# Exploring a minibinder for a TetR-family regulator

The target is a bacterial transcriptional regulator of the TetR family.

Target sequence: MKNKIKEDRYHHGDLRYALIEKGIEIINLEGESNFSLRKVATRCGVSNAAPYAHFKNKEELLDAMRLHVIDQLAEELEKAKKEYYGTPDVLMKMGKSYVLFFYKYPIYHNFLFSKKNLKMDFSLEFTEKTENKALEILKKTALDIFDELKVSSKIIQDKIIAMWALVEGLTVIITMSDIKYDENWDKRIEEILNSVMIFDGNENLLEKVQ

Starting minibinder: MSEEVKERLSKLDPEELRRKIRFFFWLMGSDEKTPDREIVERAYRKYFPEEIKAFGEEAFFAAAEEEIQEMLRR

The two are predicted to dock like this:
């Protein structure tokens, strides 16, 4: 028999937060077809009416769950950006923060990418109105650097896509539930990101130098 | 600021520095458009000022030149 749970968090904390976290757990374990406001209420140990104080319907809770994960990821990326701003490390450290965030919370990655709810915008335009502000933080940081480096606009988009593909590809790999890799991922993330940076030769620049 | 710089420099691995140099050249380089030398040198001065100060300008840019030539040779 499943009983109501009594936690100090509900007494001193935020039921909205608890509903969001339990919703993410339910989708990760049982899929979206088994997701409902009533099931989330039951798993939080509250009445079936309680979630309606925060969410009008299932879709509003799903939106809040998406924003909850994206906001936390954005916070981690902003911390890395602030710490490494103006150094040669900034993009790599932000990429590491992205990968490490989902390594620590793989259910967040599974939730975000189980549906095509994320809008991916690889245009060279910065937009503040986006449902994926974490990607926009990465893009803006890269664009600012490309502008300072006077990189041609013709290659900027490809560079952004390549860097994102590397970071997201590693994230997918390390969040797989049944991978066989006998290393400490936490220590390996930056090394792997660095090792895959493949560059094409630029004979014109070499001729100018010599 | 100063404390962050000291910690970063005390952990400076020559191979790690070379990887960062290669990454920045990759950011700038393309088969379609070759960055000129002045832009490359300005980028390294802007993003590696403490490394340049620590290793000396001539040594830093000699190492950067070696890395760039190696990247272009592959």
């Amino acid at each position: 028999m499943k009983n109501k749970i009594k936690e100090d968090r509900y007494h001193h904390g935020d039921l909205r937060y608890a509903l969001i976290e339990k919703g993410i757990e339910i989708i990760n374990l049982e899929g979206e077809s088994n997701f409902s406001l009533r099931k989330v209420a039951t798993r939080c140990g509250v009445s079936n009416a309680a979630p309606y104080a925060h969410f009008k319907n299932k879709e509003e809770l799903l939106d809040a769950m998406r924003l909850h994960v994206i906001d936390q990821l954005a916070e981690e990326l902003e911390k890395a950006k602030k710490e490494y701003y103006g150094t040669p490390d900034v993009l790599m450290k932000m990429g590491k923060s992205y990968v490490l965030f989902f390594y620590k919370y793989p259910i967040y990655h599974n939730f975000l990418f189980s549906k095509k709810n994320l809008k991916m915008d690889f245009s060279l335009e910065f937009t503040e109105k986006t449902e994926n502000k974490a990607l926009e933080i990465l893009k803006k940081t890269a664009l600012d650097i490309f502008d300072e480096l006077k990189v041609s606009s013709k290659i900027i988009q490809d560079k952004i896509i390549a860097m994102w593909a590397l970071v997201e590809g590693l994230t997918v790999i390390i969040t797989m539930s049944d991978i066989k890799y006998d290393e400490n991922w936490d220590k390996r993330i930056e090394e792997i990101l660095n090792s895959v940076m493949i560059f094409d030769g630029n004979e014109n620049l070499l001729e100018k130098v010599q | 600021m100063s404390e962050e710089v000291k910690e970063r420099l005390s952990k400076l691995d020559p191979e790690e520095l070379r990887r960062k140099i290669r990454f920045f050249f990759w950011l700038m380089g393309s088969d379609e458009k070759t960055p000129d030398r002045e832009i490359v040198e300005r980028a390294y001065r802007k993003y590696f000022p403490e490394e340049i100060k620590a290793f000396g300008e001539e040594a830093f840019f000699a190492a950067a030149e070696e890395e760039i030539q190696e990247m272009l040779r592959r």

All structures and binding effects here are computed predictions, and none has been measured.

## 1. D36→T

The starting design, our first template, cannot be placed reliably on the target, so its loop residue D36 has no known partner. What is D36→T likely to do to binding?

Likely diminish it. The variant has no dependable placement either, leaving no contacts to explain the decline.

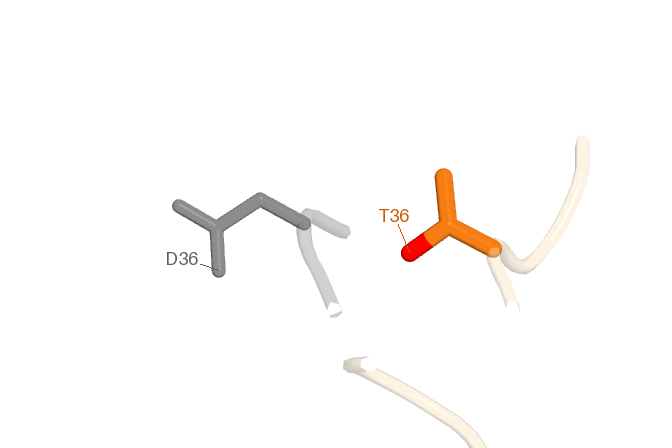
D36→T, with the old binder overlaid on the new pose and no target residue near enough to draw; close-ups show old side chains in gray, new ones in orange and target residues in blue. In every panel, a dashed line is a polar contact in that particular model; the discussion ignores those that don't recur across predictions.

## 2. K20→A and S30→T

The binder's K20 lies in helix 2 and S30 in the following loop, both without known contacts. Do K20→A and S30→T together leave binding intact?

No, they are predicted to impair it. The binding mode remains uncertain, and neither replacement can be singled out.

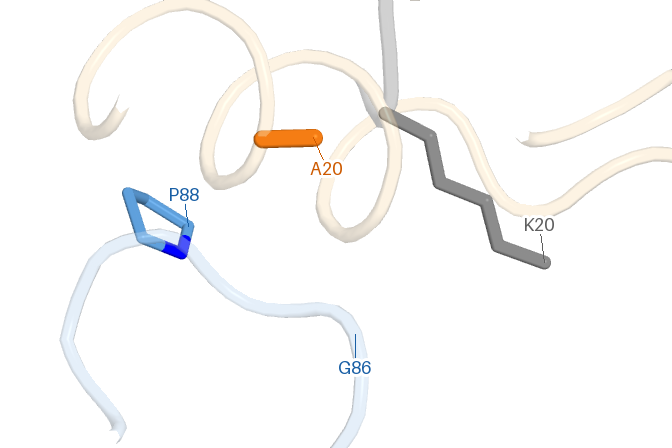
K20→A near target G86 and P88, with the old binder overlaid on the new pose.

## 3. L9→Y and K33→D

Assume L9→Y in helix 1 and K33→D in a loop were introduced, again at binder positions with no established partners. Is binding predicted to drop?

No, it is predicted to rise, and a credible complex emerges. Y9 rests against target T87 and D89 and hydrogen-bonds to D89, while D33 hydrogen-bonds to target S152. Leucine has no hydroxyl to donate such a bond and lysine cannot accept one, so either replacement could be helping. This variant becomes the template.

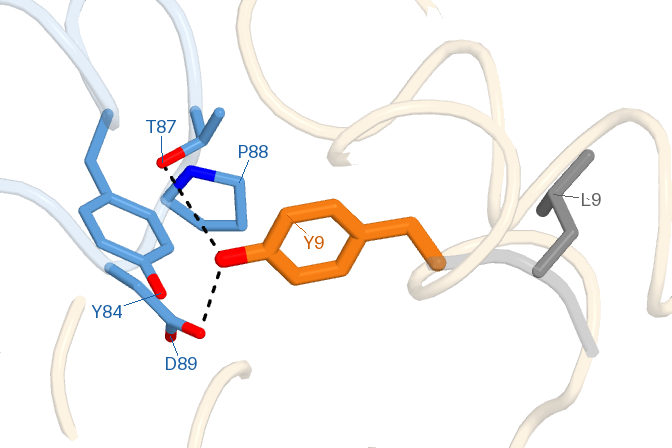
L9→Y with target Y84, T87, P88 and D89.

## 4. D31→P

The template's loop residue D31 makes no lasting contact with the target. What should we expect from D31→P?

Probably weaker binding. P31 does meet target F199, and binder K20 now touches target P88, so the contacts do not account for the loss. Proline may restrict the loop unfavorably.

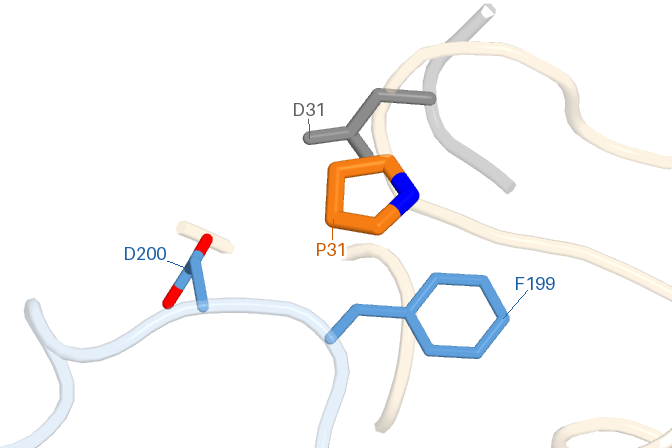
D31→P with target F199 and D200.

## 5. R22→N

R22, in the binder's helix 2, also lacks a steady partner on the target. Does R22→N preserve binding?

No, the prediction is far worse, and the binder no longer settles in a reliable position. No lost R22 contact explains this, though asparagine is a poorer helix former than arginine and might unsettle helix 2.

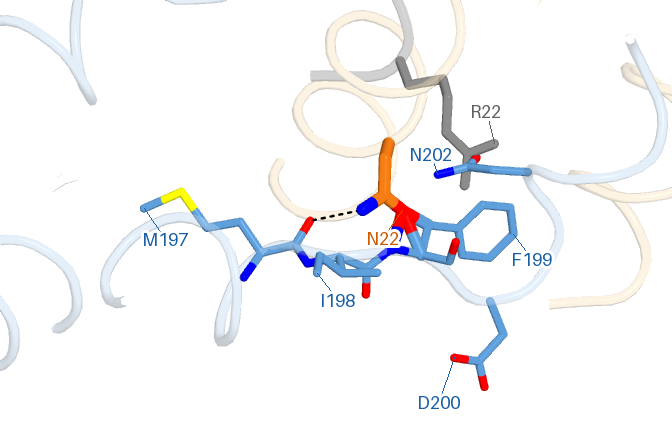
R22→N near target M197, I198, F199, D200 and N202.

## 6. F24→V

F24, in the same binder helix, lies against target P88 and L149. If we introduce F24→V, is binding predicted to fall?

Yes, sharply, and the docking becomes uncertain. Valine is still hydrophobic, but it probably lacks the reach and flat face that let phenylalanine cover both residues.

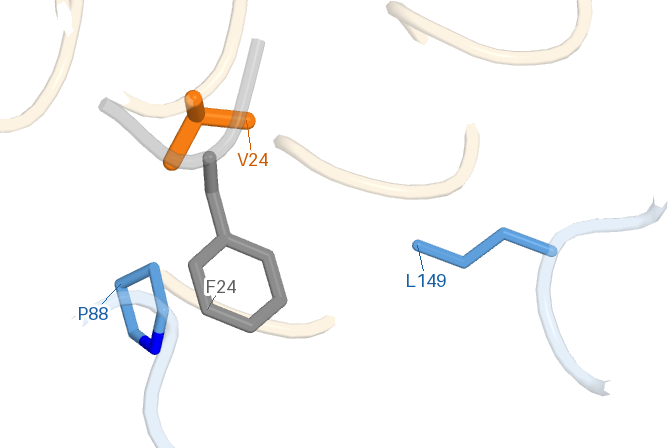
F24→V with target P88 and L149.

## 7. F48→Y

The binder's loop residue F48 also touches target P88. What is F48→Y likely to do?

Likely diminish binding greatly, with no trustworthy complex remaining. The only addition is a hydroxyl, which suggests a snug, nonpolar site with little room for it.

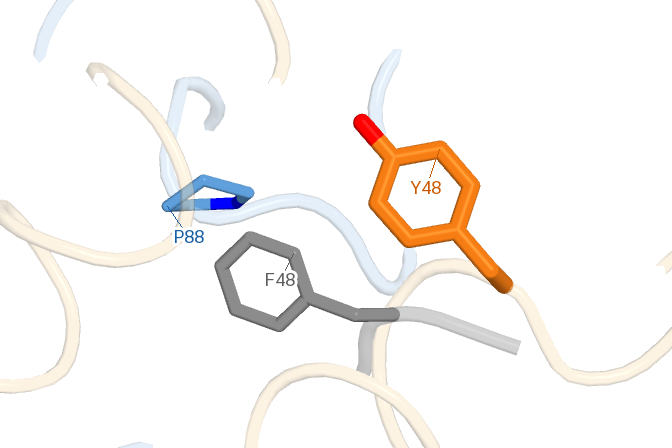
F48→Y with target P88.

## 8. L27→W

From helix 2, binder L27 nestles among target L91, F146 and M163. Does binding survive L27→W?

It is predicted to suffer badly, and the binder loses its defined placement. Tryptophan suits oily surroundings, but it is probably too bulky for a pocket that accommodates leucine.

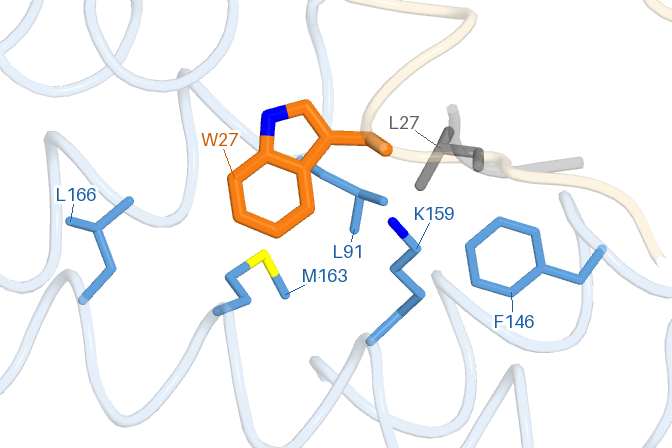
L27→W with target L91, F146, K159, M163 and L166.

## 9. S2→T and I39→T

The binder's S2, in the N-terminal loop, has no steady target contact, and I39 in helix 3 only grazes target L149. Suppose both become threonine. Is binding predicted to drop?

No, it is predicted to rise. T2 leans on target E83 and forms a backbone-to-backbone hydrogen bond with it, and binder M1 pairs likewise with target Y85. T39 makes no lasting contact, while binder D31 comes close to the like-charged target D200.

Threonine favors an extended backbone and may help the terminus lie along the target, although the replacements were not tested separately. Both enter the template.

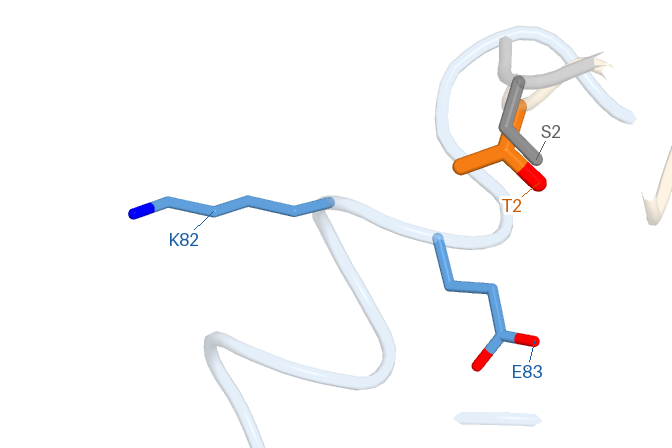
S2→T with target K82 and E83.

## 10. G29→F

Just past helix 2, the backbone of binder G29 hydrogen-bonds to target K159. How is G29→F likely to affect binding?

Likely weaken it severely. The binder shifts: F29 meets target L149, binder M28 reaches target I145 and F146, and Y9 touches target P88, but M1 and T2 lose their hold on target Y85 and E83. The original arrangement seems to depend on glycine's small size or backbone freedom.

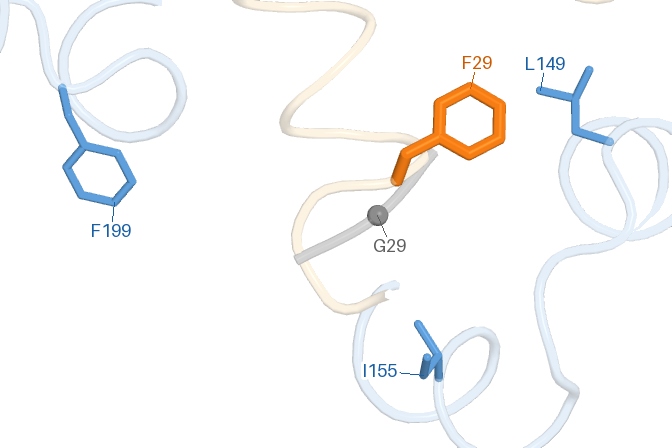
G29→F with target L149, I155 and F199.

## 11. F24→I and G29→P

In the template, F24 covers target P88 and L149, and G29 bonds to target K159. Do F24→I and G29→P leave binding intact?

No, a large loss is predicted, with no convincing placement. Isoleucine lacks the ring and proline stiffens the turn. Both concerns fit the earlier variants, but their shares cannot be separated.

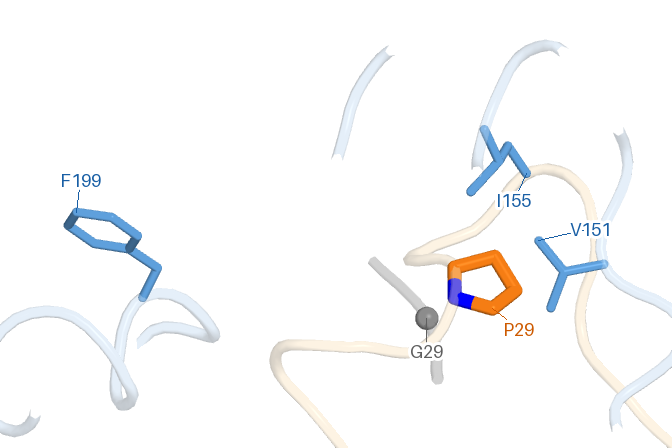
G29→P with target V151, I155 and F199.

## 12. R8→Y and F23→L

Binder R8, in helix 1, hydrogen-bonds to target Y84, while F23 in helix 2 sits among target D89, L91, M92 and M197. With R8→Y and F23→L, should binding fall?

Yes, it is predicted to fall steeply, and the complex becomes unreliable. Leucine may underfill the space around the F23 ring, but Y8 could also contribute.

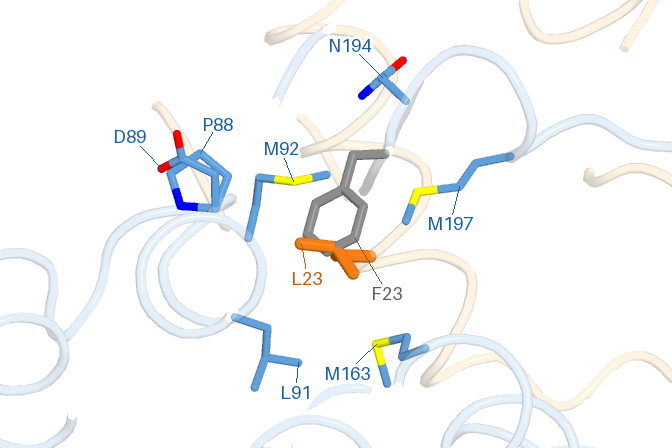
F23→L, overlaid on the earlier pose, with target residues including D89, L91, M92 and M197.

## 13. F23→I and R74→N

Besides F23 in its largely hydrophobic pocket, consider the binder's C-terminal R74, which touches target I198 and G201 and makes backbone hydrogen bonds with G201 and N202. What are F23→I and R74→N likely to do?

Likely diminish binding greatly, leaving its geometry unresolved. Losing the ring is again a plausible cause, although shortening residue 74 may matter too.

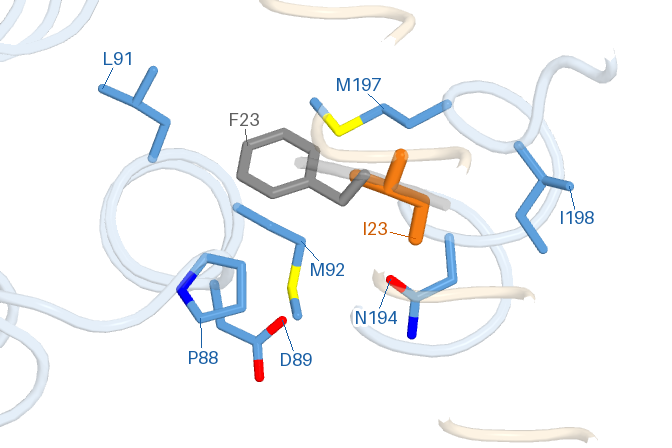
F23→I with target residues including D89, L91, M92 and M197.

## 14. F48→L and L72→K

Binder F48 contacts target P88, and L72 in helix 5 contacts target F199. Is binding preserved with F48→L and L72→K?

No, it is predicted to be much weaker, without a dependable docking position. One replacement removes a ring from beside a proline and the other puts charge at a hydrophobic contact, so either could be responsible.

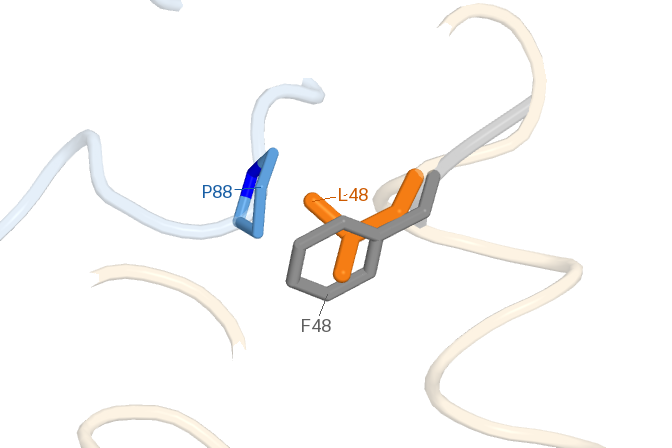
F48→L, overlaid on the earlier pose, with target P88.

## 15. L27→Q and F48→W

Assume L27→Q were introduced where the binder meets target L91, F146 and M163, together with F48→W beside target P88. Is binding predicted to drop?

Yes, heavily, and no clear binding mode survives. Glutamine brings a polar amide into oily surroundings, while tryptophan may crowd a site that already tolerated tyrosine poorly. The effects remain entangled.

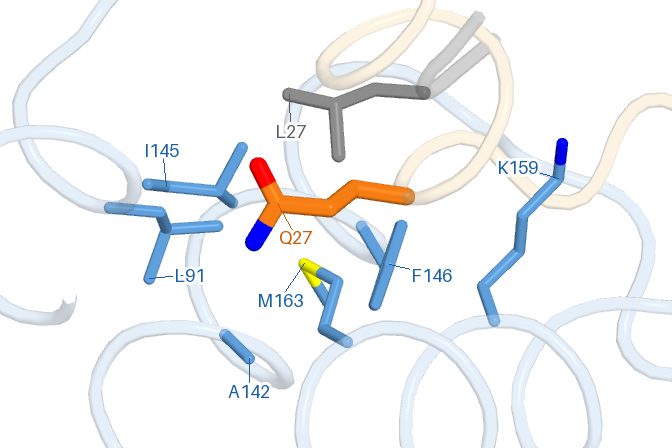
L27→Q, overlaid on the earlier pose, with target residues including L91, F146 and M163.

## 16. R8→E

The template's R8 hydrogen-bonds to target Y84 from helix 1. What is the charge reversal R8→E likely to do to binding?

Likely enhance it greatly. E8 also hydrogen-bonds to Y84, and binder Y9 gains contact with target P88, although binder K20 now approaches the like-charged target K93. Glutamate may accept a better bond from the tyrosine hydroxyl, or suit the nearby K93 better than arginine does. This variant becomes the template.

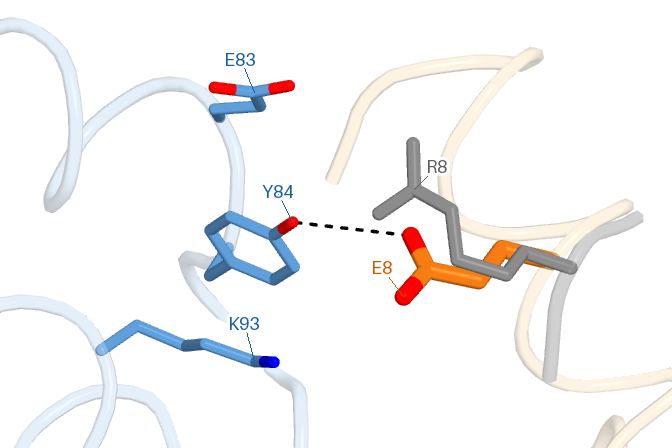
R8→E with target E83, Y84 and K93.

## 17. F24→L and L27→E

Binder F24 still rests on target P88 and L149, and L27 among target L91, F146 and M163. Do F24→L and L27→E leave binding intact?

No, they are predicted to impair it severely, and the placement is again in doubt. Burying a carboxylate is probably costly, and leucine may cover less than the ring did, though this pair isolates neither effect.

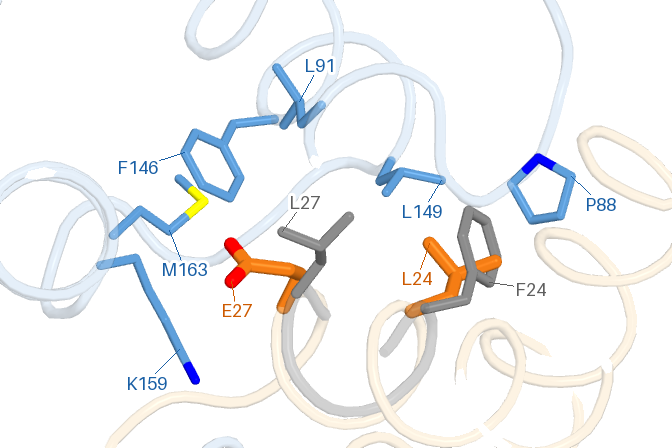
L27→E and F24→L, overlaid on the earlier pose, with target P88, L91, F146, L149, K159 and M163.

## 18. F25→Y and D31→P

Binder F25, in helix 2, touches target F199. In this template D31 touches target F199 and D200 and hydrogen-bonds to the D200 backbone. Given F25→Y and D31→P, is binding predicted to drop?

No, it is predicted to stay about level, and the template is retained. Y25 keeps the F199 contact, while P31 meets F199 and G201 but gives up the hydrogen bond. Proline alone fared worse earlier, so its cost may depend on the template or be offset by Y25.

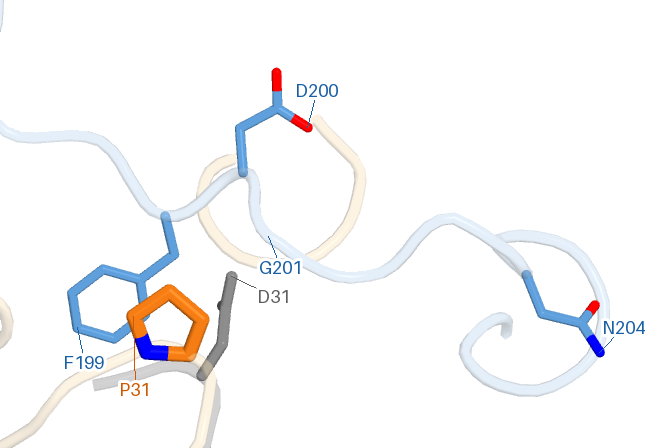
D31→P with target F199, D200, G201 and N204.

## What this target wants

The best design is variant 16, which carries S2→T, R8→E, L9→Y, K33→D and I39→T. It has a confidently modelled interface and is predicted to bind far better than the start.

Final sequence: MTEEVKEEYSKLDPEELRRKIRFFFWLMGSDEDTPDRETVERAYRKYFPEEIKAFGEEAFFAAAEEEIQEMLRR

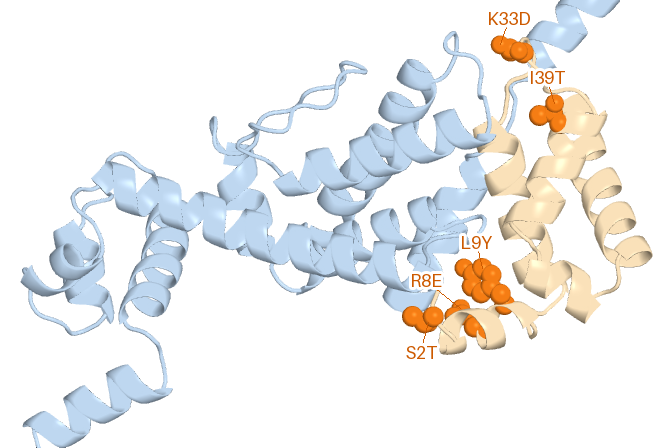
The final complex, with the target pale blue, the binder pale orange and side chains that differ from the start as orange spheres.

The predictions favor a closely fitted hydrophobic center on binder helix 2: phenylalanine at 23 against target L91, M92 and M197, phenylalanine at 24 against P88 and L149, and leucine at 27 among L91, F146 and M163. The evidence for F23 comes only from paired replacements. Binder W26, never varied, spans target K159, A162, M163 and M197 through F199. Nearby, binder Y47 and F48 cover target P88, while F25, M71 and L72 gather around target F199.

At the edges, the predictions favor matched polar partners. Binder E8 bonding to target Y84 has the clearest support. Y9 and D33, bonding to target D89 and S152, arrived together, and T2, whose backbone pairs with target E83, arrived with T39. Binder K20 and K46 add salt bridges to target D89 and E148.

The modelled losses argue against shrinking the central phenylalanines, putting bulk or polarity at 27, altering F48 or giving G29 a side chain. They also favor keeping R22, a reminder that a residue without a steady target contact can still matter.